Reading a nanobody's interface on a ribosome-associated protein, one variant at a time

The surface this binder covers is a mixed one: the edges and faces of several β-strands, a short loop beside them, and one side of a helix. Greasy valines sit among polar threonines and histidines, with lysines, arginines and acidic residues around them. A good partner therefore has to offer grease in some places and polar or charged groups in others. The target is an HPF/RaiA family ribosome-associated protein from a Planctomycetota bacterium, and the binder is a nanobody, a single antibody domain that binds mainly through three loops, CDR1, CDR2 and CDR3.

Every structure and every binding effect described here is inferred by computation; none has been observed in an experiment.

Target sequence: MHIQFNTDSSIEGRDTLFASFRPDIEKTLERFSEHLTRLEIHVSDVNGDKKADDDVHCTLEARREGKKPNVVTNQAANPRQAVLGAVDKLKRSLESDLGRERDKARR
Starting binder sequence: DVQLVESGGGLVNPGGSLRLSCAASGRISSTPLMGWFRQAPGKEREFVVAIIGNITFYDAVSLEGRFTISRDNAKNTVYLQINSLRPEDTAVYYCASTAGDISGYYDDPEYYDYWGQGTLVTVSS

Residues are numbered sequentially along each chain. The starting design is the first incumbent, and each variant is compared with the incumbent of its moment. For this starting design the modelling doesn't settle on one way of docking, so its contacts can't be read.

Begin in CDR1. Would the binder bind better or worse after I28T? Neither; predicted binding is about the same, and the incumbent stays. The mutation swaps a greasy side chain for a smaller one with a hydroxyl group. Neither version docks in a trustworthy way, so the contacts can't say why the change matters so little.

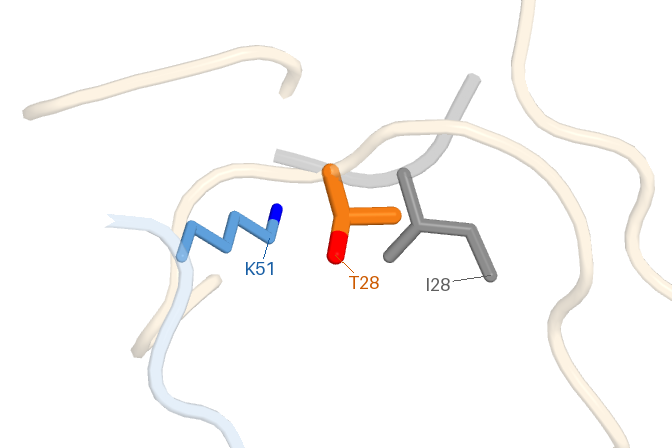
I28T in close-up near the target's K51, with the old side chain gray, the new one orange and the target's residues blue. These views use one predicted model apiece and draw its polar contacts as dashes; the description keeps to bonds found in a majority of the models.

Now CDR3, the longest loop. Tell me whether I102L+G104Y+Y111N affects how the binder binds the target. It seems to: predicted binding weakens, and the incumbent is kept. L102 is still greasy, Y104 puts a large ring where glycine had no side chain, and N111 replaces an aromatic ring with a small polar group. The added bulk at 104 may hurt, but with three mutations together and no reliable pose, none can be singled out.

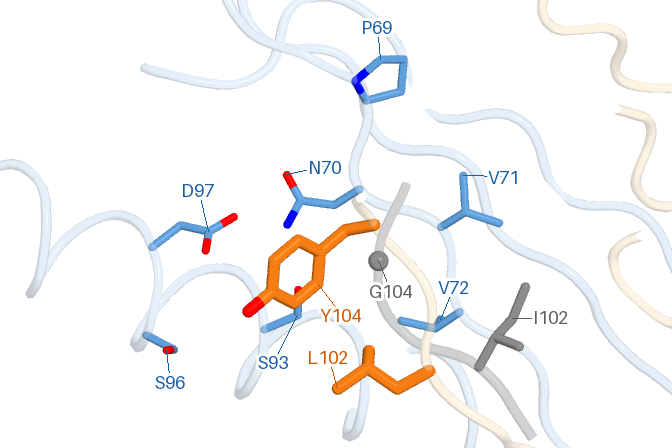
I102L and G104Y in close-up, with the target's P69, N70, V71, V72, S93, S96 and D97.

Would you expect I28T+T31N+G104F to destabilise the binder–target complex? Yes, the complex is predicted to be less stable, so the incumbent holds. Two mutations are in CDR1, and the third puts another big aromatic ring at position 104 in CDR3. I28T alone made little difference, which leaves T31N, G104F or the combination under suspicion. No dependable contacts are available to separate them.

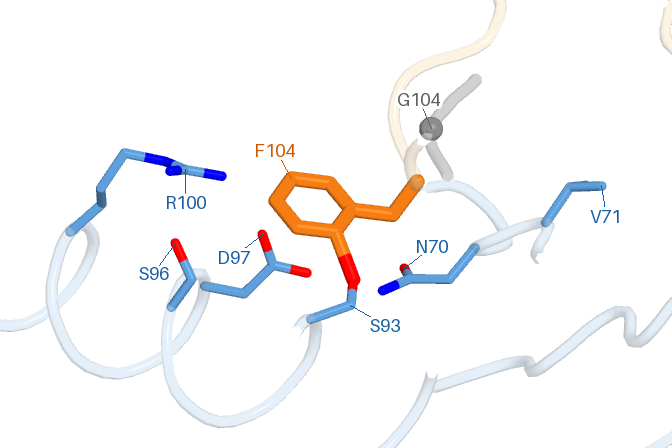
G104F in close-up, with the target's N70, V71, S93, S96, D97 and R100.

Further along CDR3 is an acidic residue. Would the binder bind better or worse after D107S? Neither, by prediction: it should be similar, and D107 remains in the incumbent. The new serine is small and uncharged, and it only grazes the target's K68. What D107 does in the incumbent is unresolved, so there is no old contact to weigh against the new one.

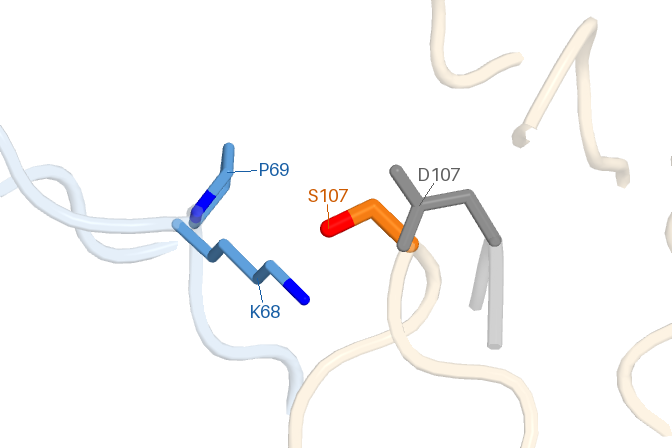
D107S in close-up, with the target's K68 and P69.

Tell me whether I52H, in CDR2, affects how the binder binds the target. It appears to: predicted binding gets worse, and the incumbent is unchanged. Histidine is polar where isoleucine is purely greasy, so a loss of greasy character may be the trouble. That is an inference from chemistry alone, since neither version gives contacts that can be relied on.

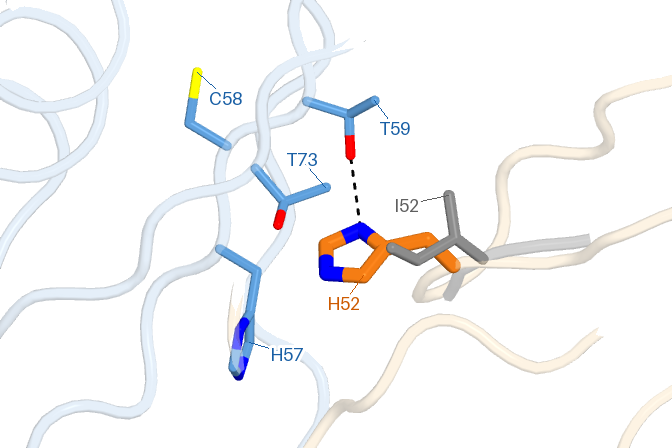
I52H in close-up, with the target's H57, C58, T59 and T73.

Would you expect I102L+S103F+Y106F to destabilise the complex? Yes, it is predicted to be destabilised, and none of the three CDR3 mutations is carried forward. L102 is a close relative of isoleucine, F103 adds a large ring in place of a small polar side chain, and F106 keeps tyrosine's ring but drops its hydroxyl. Any of these could contribute. The variant doesn't isolate one, and its docking is too uncertain to help.

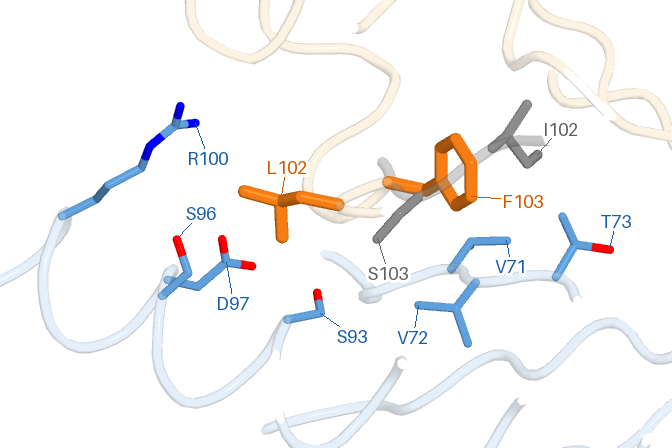
I102L and S103F in close-up, with the target's V71, V72, T73, S93, S96, D97 and R100.

Near the end of CDR3, would the binder bind better or worse after P109E? Neither, it seems; predicted binding is about equal, and the incumbent keeps its proline. A rigid, greasy residue gives way to a flexible, negatively charged one, which is a big chemical change. Yet E109 makes no lasting contact with the target, which probably explains why so little follows from it.

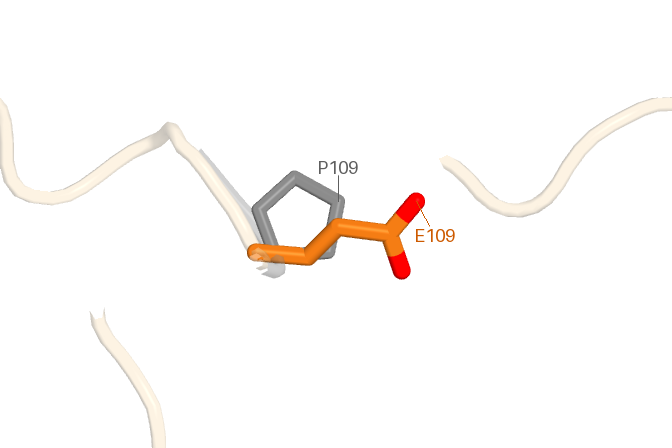
P109E in close-up, the old binder laid onto the new pose, with no target residue close enough to be drawn.

Tell me whether I55N+I102M+Y106V affects how the binder binds the target. It doesn't appear to: the prediction is much the same, and the incumbent stays in place. N55 brings a polar group into CDR2, while in CDR3 M102 stays greasy and V106 gives up an aromatic ring. Similar overall binding doesn't show that each mutation is harmless, because gains and losses could cancel. The pose is too unsettled to tell.

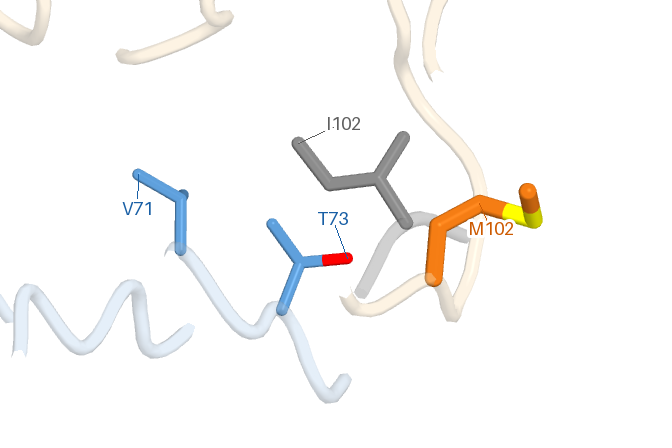
I102M in close-up, with the target's V71 and T73.

Back to position 52 in CDR2. Would you expect I52E to destabilise the complex? Yes, the predicted complex is less stable, so isoleucine stays in the incumbent. Glutamate is charged as well as polar. Like histidine before it, it removes isoleucine's greasy character, and this may be what both variants suffer from. Contacts can't confirm it, as no clear pose emerges.

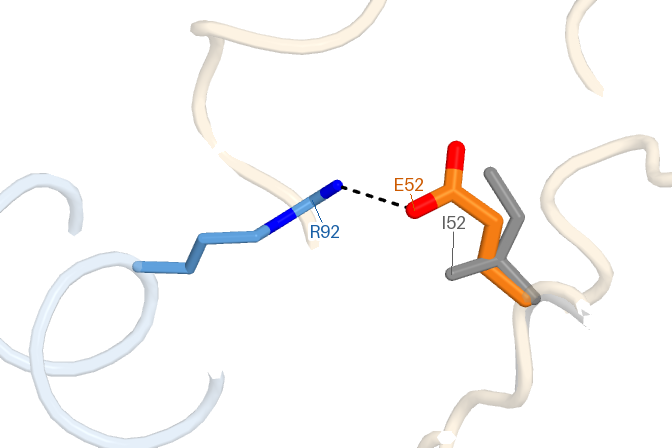
I52E in close-up, the old binder laid onto the new pose, with the target's R92.

Would the binder bind better or worse after I55V+F57L+Y106E? Worse, according to the prediction, and the incumbent stands. V55 trims a greasy CDR2 side chain, L57 loses an aromatic ring from the same loop, and E106 replaces a tyrosine in CDR3 with a negative charge. All three change the chemistry on offer, but they arrive together and the contacts are unresolved, so the blame can't be divided.

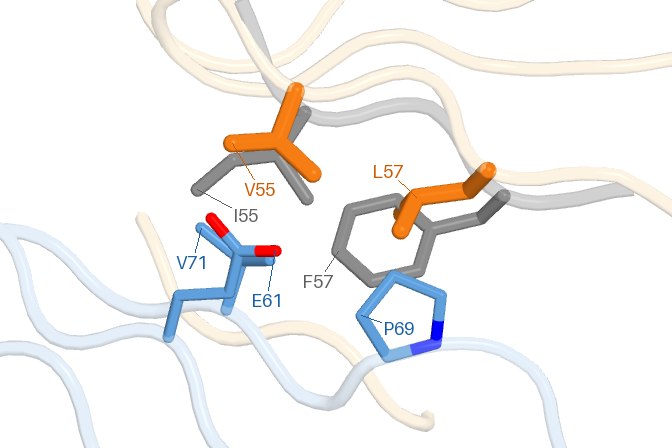
I55V and F57L in close-up, the old binder laid onto the new pose, with the target's E61, P69 and V71.

Tell me whether G53E+I102P+Y111L affects how the binder binds the target. It seems to: predicted binding improves, and all three mutations pass into a new incumbent. This time the docking is clear. In CDR2, E53 hydrogen-bonds to the target's H57 and rests against it. In CDR3, P102 nestles against V71 and T73, and its backbone hydrogen-bonds with the backbone of T73. L111 makes no steady contact. The first two look like the likelier contributors, though the variant doesn't separate them.

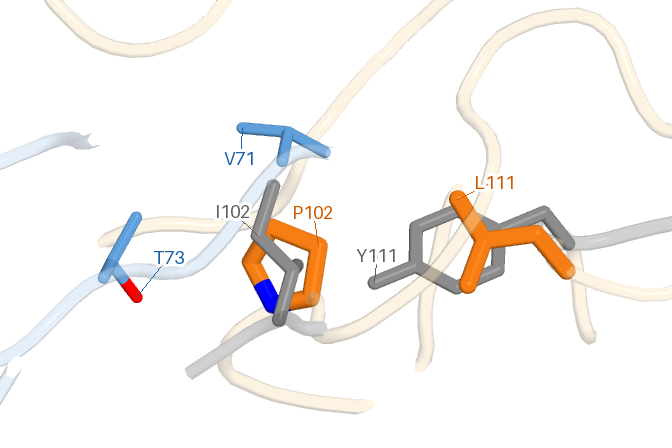
I102P and Y111L in close-up, with the target's V71 and T73.

With a readable interface, old contacts can now be weighed against new. In CDR2, F57 lies against the target's E61 and V71. Would you expect F57N to destabilise the complex? Yes, it is predicted to be destabilised, and F57 stays. Asparagine is smaller and polar, so it probably can't replace the greasy contact that phenylalanine gives V71. The variant no longer docks convincingly, so its own contacts can't be read.

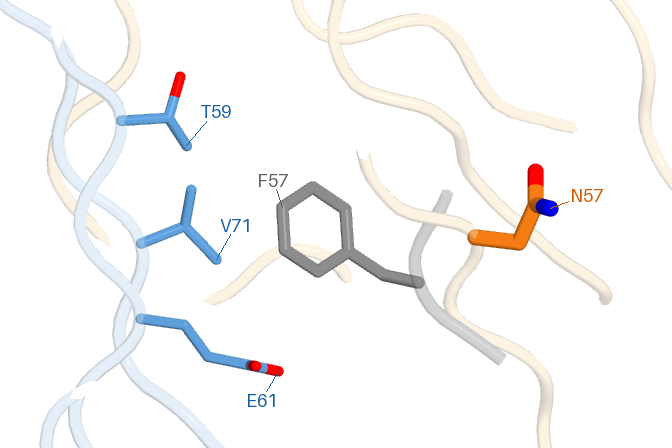
F57N in close-up, with the target's T59, E61 and V71.

Would the binder bind better or worse after G104D? Much worse, the prediction says, and the incumbent keeps its glycine. G104, in CDR3, works through its backbone, which hydrogen-bonds to N70 and to the backbone of V71 on the target. Aspartate adds both bulk and charge where there was no side chain, and this probably disturbs the arrangement. The mutation leaves no pose to trust.

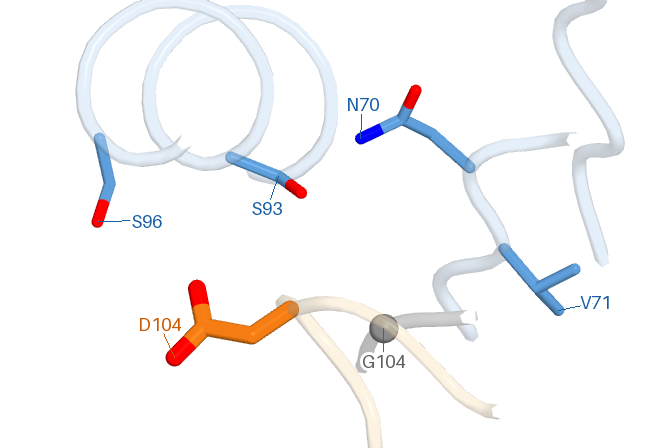
G104D in close-up, with the target's N70, V71, S93 and S96.

Tell me whether L33I, in CDR1, affects how the binder binds the target. It appears to: predicted binding weakens, and L33 is retained. This is a puzzle, because the two side chains are equally greasy and the same size, differing only in where they branch. L33 has just a light touch on the target's V71, and the variant's pose is unclear. The contacts don't explain the loss.

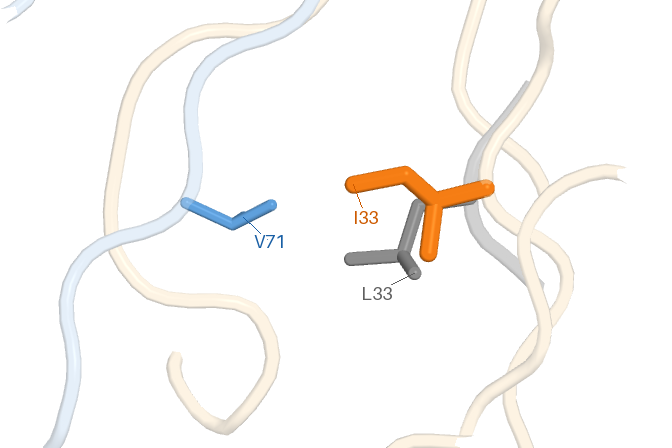
L33I in close-up, with the target's V71.

Would you expect S30G, also in CDR1, to destabilise the complex? No, its predicted stability stays about the same, and the incumbent isn't replaced. S30 makes only marginal contact with the target's Q75, and G30, with no side chain, makes none that lasts. Losing so little is probably why the result hardly moves.

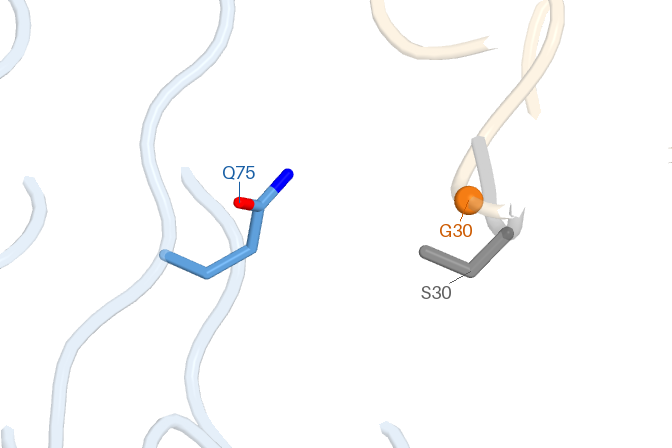
S30G in close-up, with the target's Q75.

D107S returns, now on the improved background. Would the binder bind better or worse after it? Far better, by prediction, and S107 joins the incumbent. This is surprising on contacts alone: D107 lies against the target's K68, whereas S107 merely brushes it, and nearby Y105 loses its packing on P69. The visible contacts shrink, so they don't explain the gain. The same mutation did little in the starting design, which suggests that its effect depends on the residues around it.

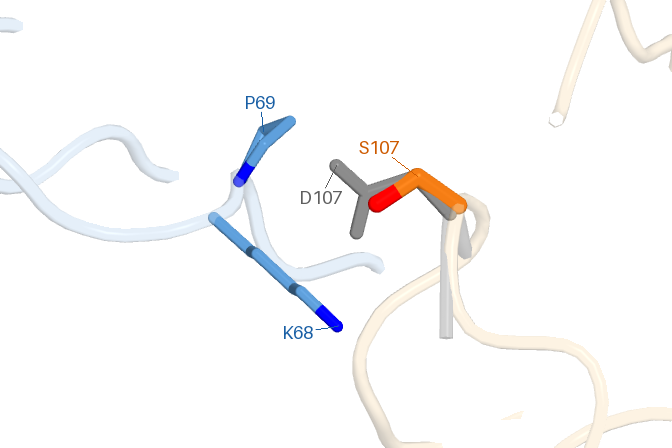
D107S in close-up, with the target's K68 and P69.

Next door, Y105 hydrogen-bonds to the target's R64 and D97 and packs on K68, N70 and D97. Tell me whether Y105Q affects how the binder binds the target. It seems to, and strongly: predicted binding is far better, and Q105 enters the incumbent. Q105 keeps the packing on K68 and the hydrogen bond to D97, but gives up the rest. Elsewhere, D101 gains a hydrogen bond to Q75, while G104's backbone loses its bond to N70. Glutamine's polar, uncharged side chain suits a partner like D97, though this alone doesn't account for so large a gain.

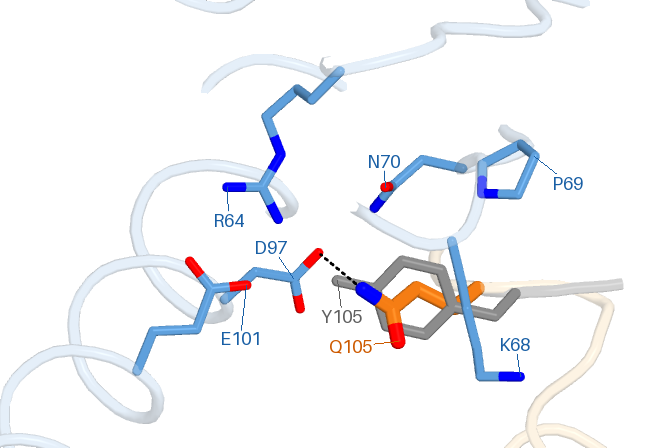
Y105Q in close-up, with the target's R64, K68, P69, N70, D97 and E101.

That variant is the overall best, predicted to bind far better than the starting design. It carries G53E+I102P+Y105Q+D107S+Y111L.

Best binder sequence: DVQLVESGGGLVNPGGSLRLSCAASGRISSTPLMGWFRQAPGKEREFVVAIIENITFYDAVSLEGRFTISRDNAKNTVYLQINSLRPEDTAVYYCASTAGDPSGQYSDPELYDYWGQGTLVTVSS

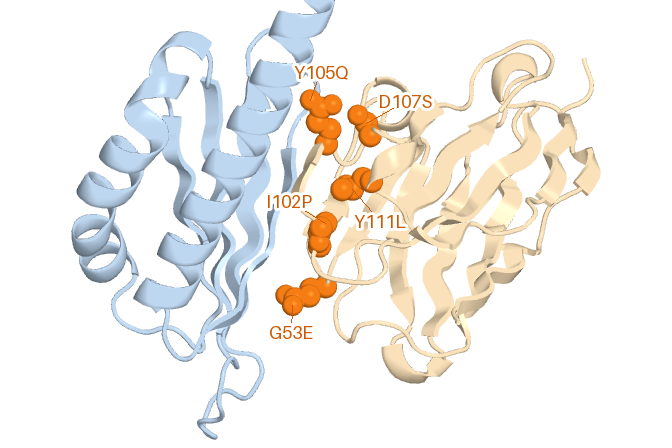
The whole modelled complex, with the target pale blue, the binder pale orange, and the side chains that differ from the start shown as orange spheres.

What does this target want from a binder? The predictions favor grease around V71, supplied by F57 in CDR2 and P102 in CDR3. F57 should stay large and aromatic: asparagine alone was predicted to weaken binding, and leucine appeared in a weaker combination. P102 and E53, which meets H57, look useful but arrived together, so their separate worth is unproven. I55 packs on H42 and T59, though its replacements were only tried in company.

Position 104 should remain glycine. Aspartate alone was predicted to be far worse, and both aromatic replacements sat in weaker variants. At 105, a polar, uncharged glutamine is favored over tyrosine. Y106 packs on E61, P69 and V71 and hydrogen-bonds to E61, so keeping it is sensible, if not separately tested. D101 pairs its negative charge with K89 and also bonds to Q75, so an acidic residue fits there.

Serine at 107 is favored in the improved background, for reasons the contacts don't show. Avoid polar or charged replacements at I52, and leave L33 alone. Positions 28, 30 and 109 look tolerant of the single changes tried, so they seem unlikely places to find large gains.